# Designing a minibinder against a Flustrina lipid-recognition protein

The target is an MD-2-related lipid-recognition domain-containing protein from Flustrina, possibly a single domain of it.

Target sequence: MPTTSLSLAPSSYSIKTQDEDQDSLPMKDCGSVGGKVTSITLDPPPKGACTFPKGTNVTAIVDLVTNEVANQMNVVCKGQVVVWVPFKLPDPNACDQGVTCPTAVGKEYTFKTVIPILKEYPSLRLVVQLEFQDEKGADVICVQFPGEIC

The binder is a 79-residue miniprotein.

Starting sequence: MLTREEVAEKMQEYLEENMSDLSPALQLRIAAGFADVVRAFEDGKPVKSFKIYDEDGNEILEVEYNPDEIRFYRKERLQ

Computed backbone of the complex, before any changes:
């Protein structure tokens, strides 16, 4: 019998397998010059297509790897429909939010930021872009993921 | 004649140069209106005039389009 359910041994391993990756959002590189994002999850998790419920705070949890030394790392958030609209994060300094600065080559970090979703925002689909910029303004990491304000 | 890409570039420039003082919520409403203009353009039904409104129904921007140019008219916002 070629069924994988019987070969999935103790439940603890089945909990740790691909299910962890299923919670990560689809994402796309947008010009990273010194790192990459390995996963993005939202807390609270999306309910269906709704990623950003109005009147709430959504925490983005970003696992990343740096491949260069960055003495500062500031995060810029933008949303795109046809044009880009900037969104100011409450604390754009990644060095306060789970990244140890200066960063190290090959080092993994978990960055967390609160994204306030104001009640007056319109309902729409957009692409969210996060740029992690060093002290020279270079995009060490640039990542995009789809979102919906609902 | 303007291309879709040229229209989007002019929309981006206008937003950044003239509407960046507005709240993110209003900038998103303008962006949604710009998307409607671009969609009409892609469907082969050129929009000649399109009005964009705030949450309270007040006109904040008018977009006039013809094949050679796109124009933007910002409306005064009352406090």
């Amino acid at each position: 019998m070629p069924t994988t359910s019987l070969s999935l041994a103790p439940s603890s391993y089945s909990i740790k397998t691909q299910d962890e990756d299923q919670d990560s959002l689809p994402m796309k590189d947008c010009g990273s010059v010194g790192g990459k994002v390995t996963s993005i999850t939202l807390d609270p998790p999306p309910k269906g297509a709704c990623t950003f419920p109005k009147g709430t705070n959504v925490t983005a949890i970003v696992d990343l790897v740096t491949n260069e030394v960055a003495n500062q790392m500031n995060v810029v958030c933008k949303g795109q429909v046809v044009v880009w609209v900037p969104f100011k994060l409450p604390d754009p300094n990644a060095c306060d939010q789970g990244v140890t600065c200066p960063t190290a080559v090959g080092k993994e970090y978990t960055f967390k930021t609160v994204i306030p979703i104001l009640k007056e925002y319109p309902s729409l689909r957009l692409v969210v872009q996060l740029e992690f910029q060093d002290e020279k303004g270079a995009d060490v990491i640039c990542v995009q993921f789809p979102g919906e304000i609902c | 004649m303007l291309t879709r890409e040229e229209v989007a570039e002019k929309m981006q420039e206008y937003l950044e140069e003239n509407m960046s003082d507005l709240s993110p919520a209003l900038q998103l409403r303008i962006a949604a209106g710009f998307a409607d203009v671009v969609r009409a353009f892609e469907d082969g039904k050129p929009v000649k005039s399109f009005k964009i409104y705030d949450e309270d129904g007040n006109e904040i921007l008018e977009v006039e389009y013809n094949p050679d140019e796109i124009r933007f008219y910002r409306k005064e916002r009352l406090q």

The site on the target is largely hydrophobic. It combines strand residues W84, V85, P86, L124 and I149 with loop residues V81, V82, V83, F87, E120, Y121 and P122.

All structures and outcomes here are computed predictions about the interface, not measurements. Each candidate adds mutations to the reference, the best binder so far, and is compared with it.

## 1. A25Y

Does A25Y, in the binder's second helix, reduce binding to the target?

Prediction: Yes, it reduces it. Tyrosine rests against target E120 and Y121, as alanine does. Elsewhere, binder P24 loses target F87, binder L28 loses target V85, and binder R29 loses its hydrogen bond to the backbone of target E120. The ring probably nudges the helix out of place.

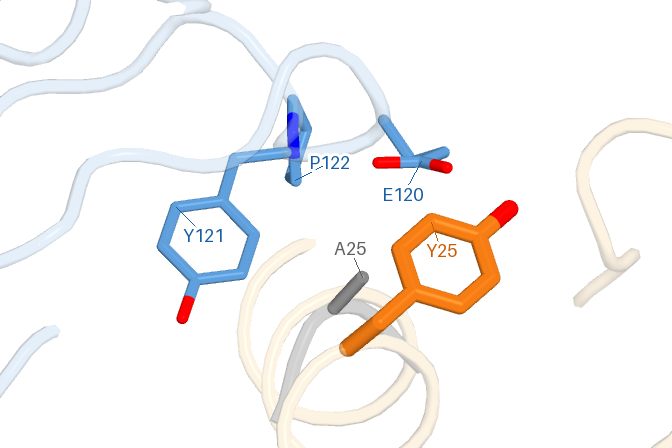
A25Y beside target E120, Y121 and P122, with the old side chain gray, the new one orange and target residues blue. The close-ups each come from a single predicted structure, whose polar contacts are dashed; a bond that most other predictions lack is treated as absent in the text.

## 2. A25W and A32W

How would you characterise the impact of A25W with A32W on the bound state?

Prediction: The bound state is greatly destabilised. In the reference, these second-helix alanines face the target, A25 against E120 and Y121 and A32 grazing L124. With tryptophans, no reliable bound arrangement emerges. Crowding is plausible, though neither mutation can be singled out.

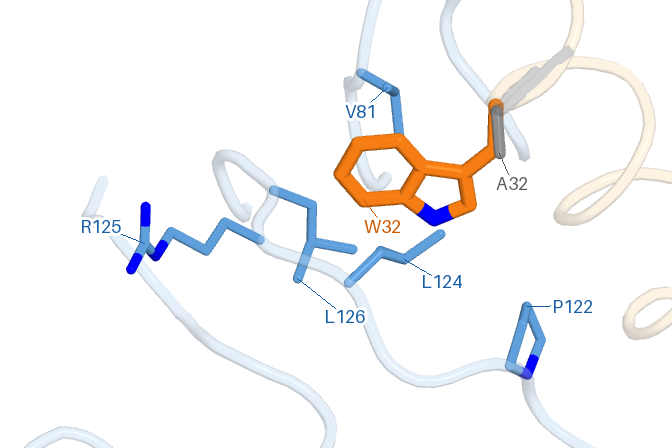
A32W, with the candidate overlaid on the reference pose, near target V81, P122, L124, R125 and L126.

## 3. L15Y and Q27F

Would the candidate with L15Y and Q27F bind more weakly than the reference, or more strongly?

Prediction: Much more weakly, most likely. In the first helix, L15 sits against target V83, whereas tyrosine only brushes W84 and V85. In the second, phenylalanine keeps Q27's contact with target V85, but binder P24 loses target F87. Either ring may disturb the fit.

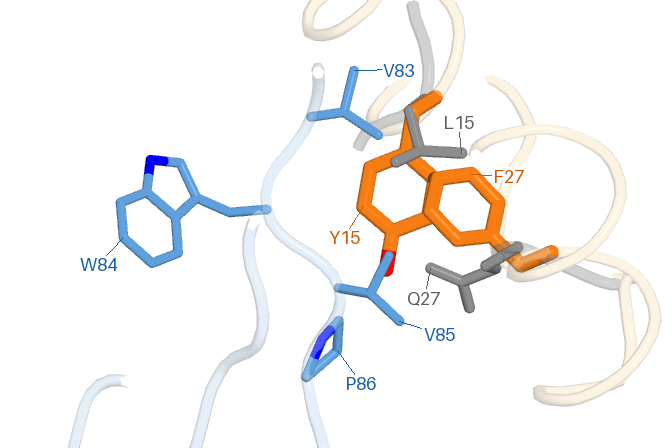
L15Y and Q27F near target V83, W84, V85 and P86.

## 4. A31I

Is binding lost with A31I, in the second helix?

Prediction: Yes, binding declines sharply. Alanine touches target V81, while isoleucine also reaches V83 and V85. However, binder L28 loses its hold on V85. The branched side chain seems to wedge into a space that already fits well, so extra contact need not help.

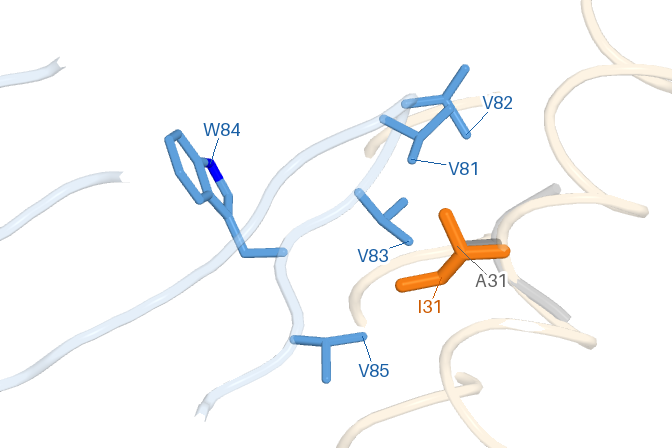
A31I beside target residues V81 to V85.

## 5. Q12K

How would Q12K, in the first helix, change the interaction with the target?

Prediction: It would weaken it greatly. Glutamine lies against target V83 and W84 and hydrogen-bonds to the W84 backbone. Lysine loses that bond and only skims V83. An amide can both donate and accept hydrogen bonds, and a charged amine is probably a poor substitute on this hydrophobic surface.

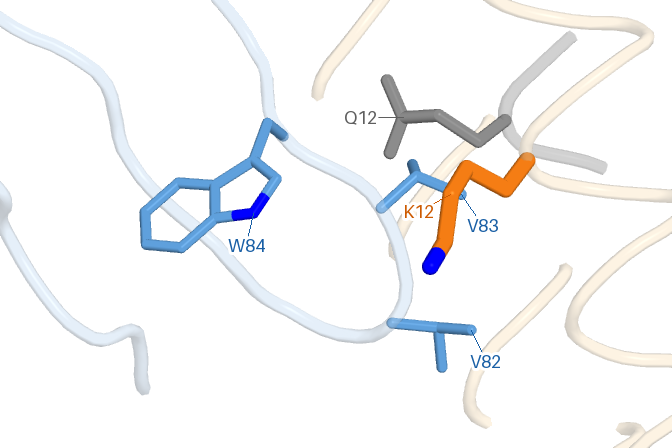
Q12K near target V82, V83 and W84.

## 6. Q27M

Would the Q27M candidate be preferred over the reference for engaging the target?

Prediction: No; neither binds better. Methionine meets target V85 just as glutamine does. Both are flexible and similar in size, which suggests that the amide is dispensable here. The reference keeps Q27.

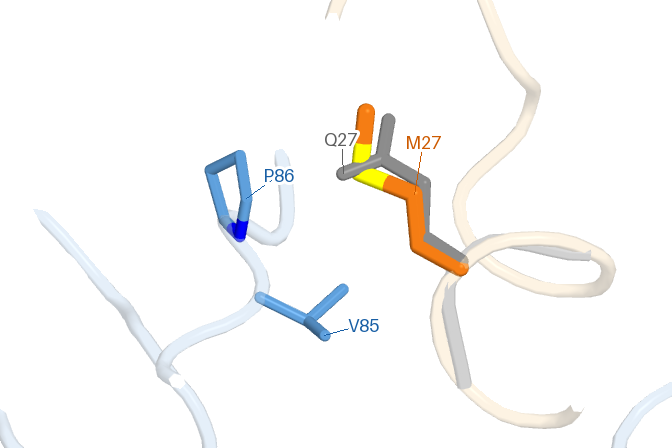
Q27M beside target V85 and P86.

## 7. Q12F and A32W

Does combining Q12F with A32W reduce binding to the target?

Prediction: Yes, it reduces it severely. No dependable pose appears, so the new contacts are unknown. Phenylalanine cannot make Q12's hydrogen bond to target W84, and tryptophan may be too large beside target L124. Either could be responsible.

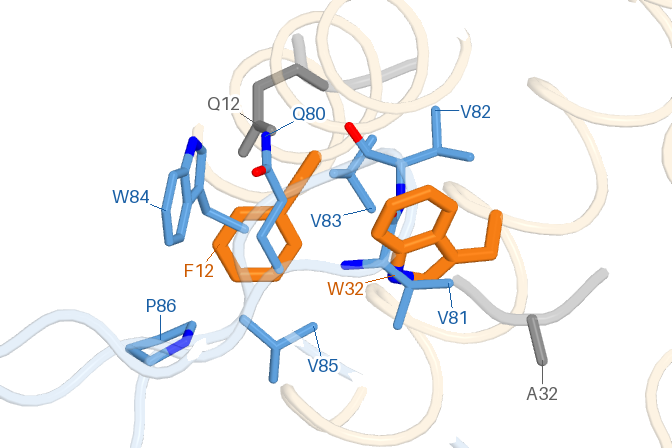
Q12F and A32W, with the candidate overlaid on the reference pose, near target residues Q80 to P86.

## 8. P24T

How would you characterise the impact of P24T, in the second helix, on the bound state?

Prediction: The bound state is stabilised. Threonine sits against target F87 and Y121, as proline does, so the contacts do not explain the gain. Removing proline's rigid ring may let the helix settle more comfortably. This candidate becomes the reference.

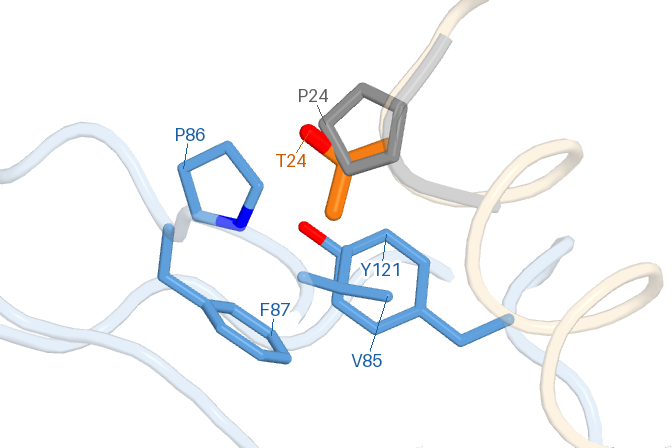
P24T near target V85, P86, F87 and Y121.

## 9. P46E and E55A

Would the candidate with the loop mutations P46E and E55A bind more weakly than the reference, or more strongly?

Prediction: Probably neither; they are roughly equal. Binder position 46 makes no lasting contact with either side chain. E55 only grazes target E120, and alanine gives up that touch. Both positions appear peripheral, and neither mutation is kept.

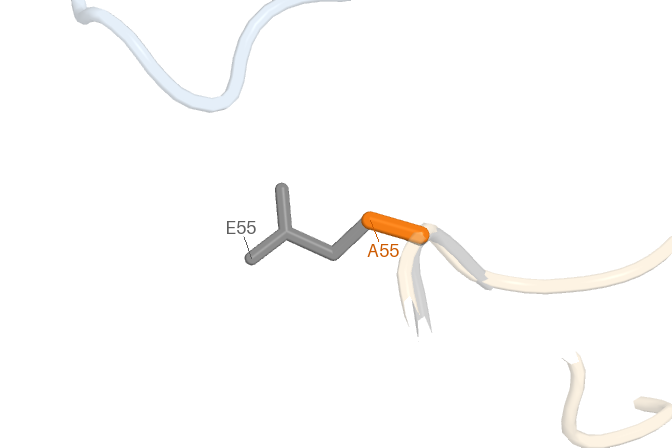
E55A, with the old binder overlaid on the new pose and no target residue close enough to draw.

## 10. A25S and F34Y

Is binding lost with A25S and F34Y, both in the second helix?

Prediction: Yes, binding declines. Serine keeps alanine's contacts with target E120 and Y121 and adds a hydrogen bond to the E120 backbone. Tyrosine keeps F34's contact with target V83 and adds V82. These gains do not explain the decline, though shedding water from either new hydroxyl could be costly.

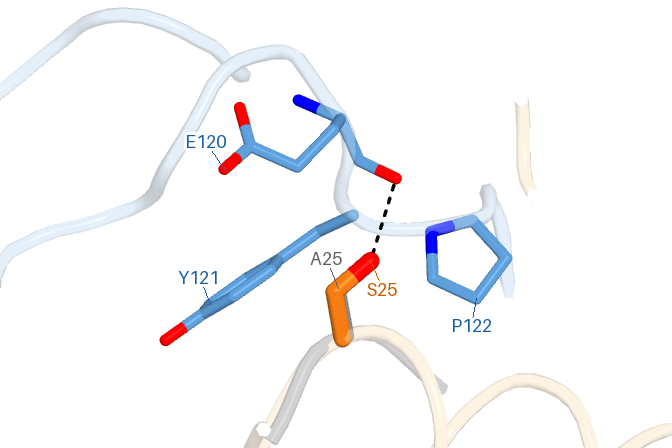
A25S beside target E120, Y121 and P122.

## 11. A8L and D68E

How would A8L with D68E change the interaction with the target?

Prediction: It would strengthen it. In the first helix, A8 only skims target V82 and V83, whereas leucine settles against V82. Binder A35 also gains contact with V82, while binder L15 loses V83. Loop position 68 has no lasting contact before or after. Better hydrophobic cover of V82 is the likelier cause, although A8L is not tested alone. Both mutations enter the reference.

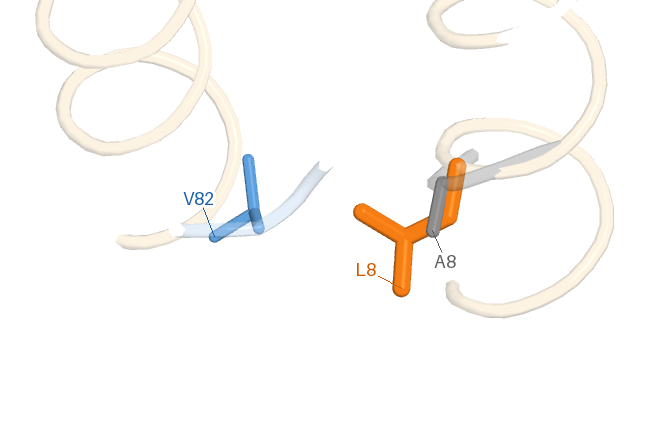
A8L beside target V82.

## 12. R29Y and E55A

Would the candidate with R29Y and E55A be preferred over the reference for engaging the target?

Prediction: No; neither binds better. In the second helix, tyrosine keeps R29's contact with target P122 but drops its hydrogen bond to the E120 backbone. E55A again removes a faint touch on E120. Neither interaction seems essential, and the reference stands.

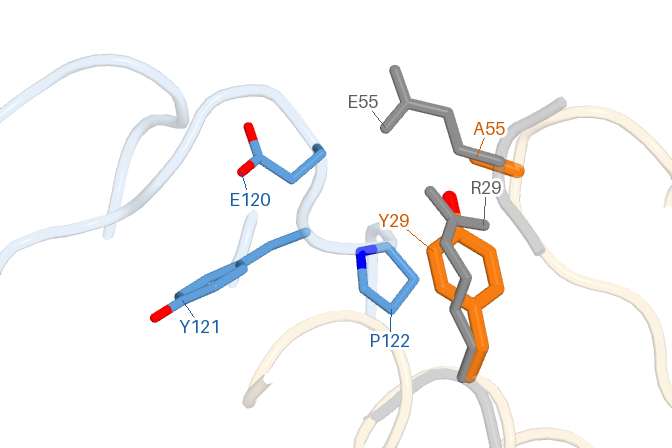
R29Y and E55A near target E120, Y121 and P122.

## 13. L28Q

Does L28Q, in the second helix, reduce binding to the target?

Prediction: Yes, it reduces it. Leucine nestles among target V85, F87, Y121 and P122. Glutamine loses V85 and keeps the others, presumably leaving a polar amide poorly satisfied in a hydrophobic hollow.

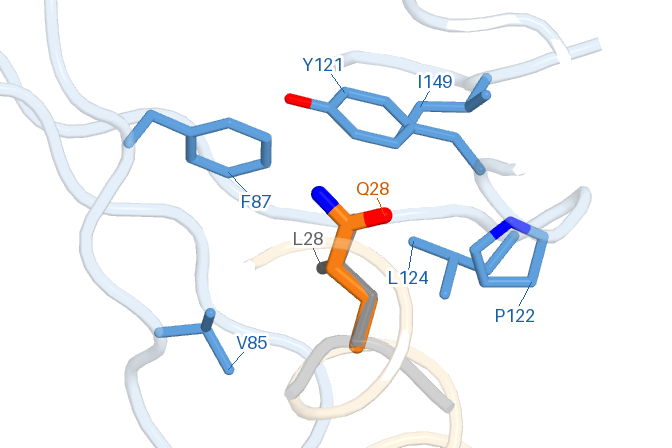
L28Q among target V85, F87, Y121, P122, L124 and I149.

## 14. R29I

How would you characterise the impact of R29I on the bound state?

Prediction: The bound state is essentially unaltered. Isoleucine retains the contact with target P122 and loses the hydrogen bond to the E120 backbone. As with tyrosine, nonpolar contact with the proline appears sufficient. The reference keeps R29.

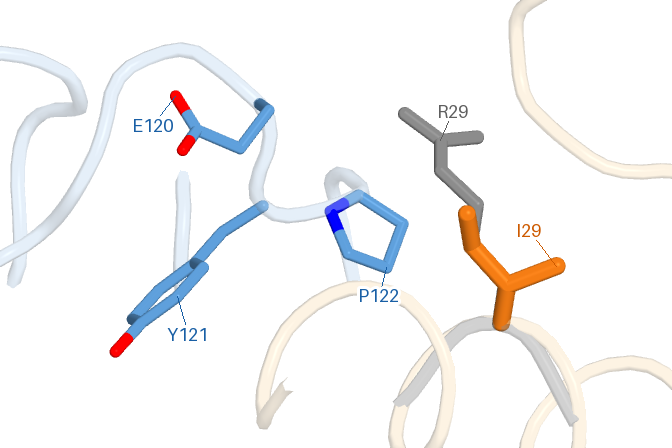
R29I near target E120, Y121 and P122.

## 15. Q12N and R29E

Would the candidate with Q12N and R29E bind more weakly than the reference, or more strongly?

Prediction: Much more weakly, most likely. The shorter asparagine keeps the contact with target V83 and the bond to the W84 backbone, but no longer rests against W84. Glutamate keeps target P122 and loses the bond to E120. Since other replacements lose that bond harmlessly, charge repulsion from E120 or the reduced reach at position 12 is a likelier cause.

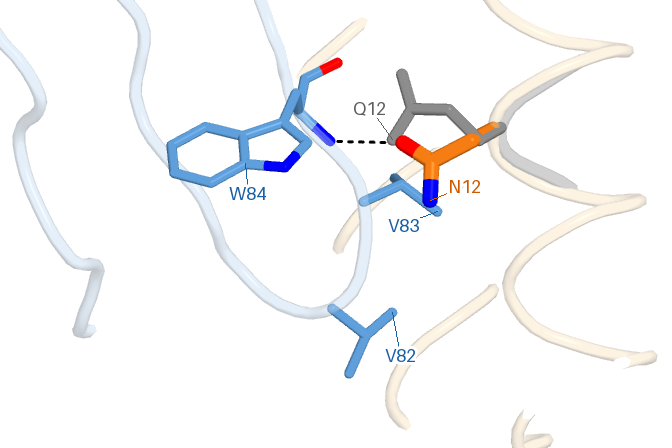
Q12N beside target V82, V83 and W84.

## 16. A25R and R29E

Is binding lost with A25R and R29E?

Prediction: Yes, binding declines sharply. Arginine keeps alanine's contacts with target E120 and Y121 but forms no salt bridge. Glutamate again keeps P122 and loses the bond to E120. Bulk at position 25, negative charge at 29, or both may be responsible.

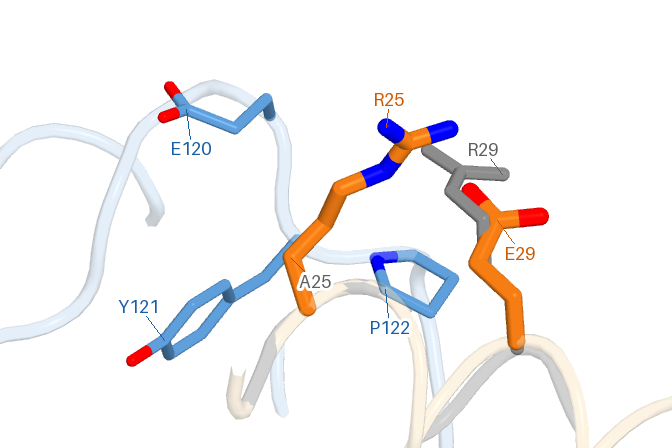
A25R and R29E near target E120, Y121 and P122.

## The resulting design

The best design is candidate 11, which carries A8L, P24T and D68E. It is predicted to bind better than the starting design, and its interface is modelled with confidence.

Final sequence: MLTREEVLEKMQEYLEENMSDLSTALQLRIAAGFADVVRAFEDGKPVKSFKIYDEDGNEILEVEYNPEEIRFYRKERLQ

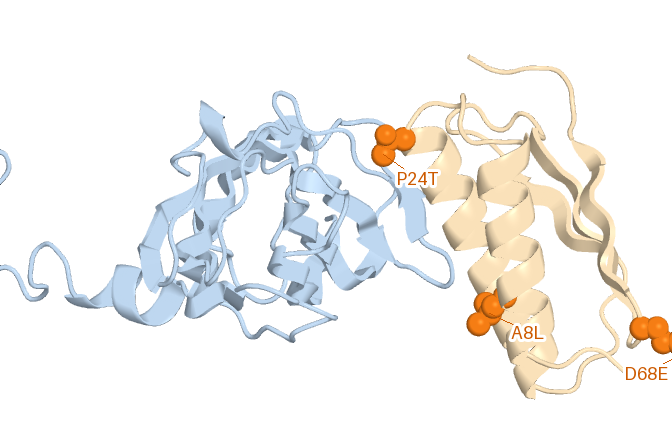
The final complex, with the target pale blue, the binder pale orange and side chains that differ from the start as orange spheres.

## What does this target want from a binder?

The predictions favor close, mostly hydrophobic contact along target V81 to F87 and around Y121 and P122. In the binder's first helix, they favor glutamine at 12, bonded to the target's W84 backbone, and probably leucine at 8, against V82. In the second, they favor leucine at 28 in the hydrophobic hollow, threonine over proline at 24, and small alanines at 25 and 31. F34 and A35 complete the cover of target V83 and V82.

Binder position 27 accepts glutamine or methionine, position 29 accepts arginine, tyrosine or isoleucine, and loop positions 46 and 55 seem to matter little.

The predictions disfavor bulk at 25 or 31, lysine at 12 and a polar amide at 28. Tryptophan at 32 and glutamate at 29 are also suspect, although each appears only alongside another mutation.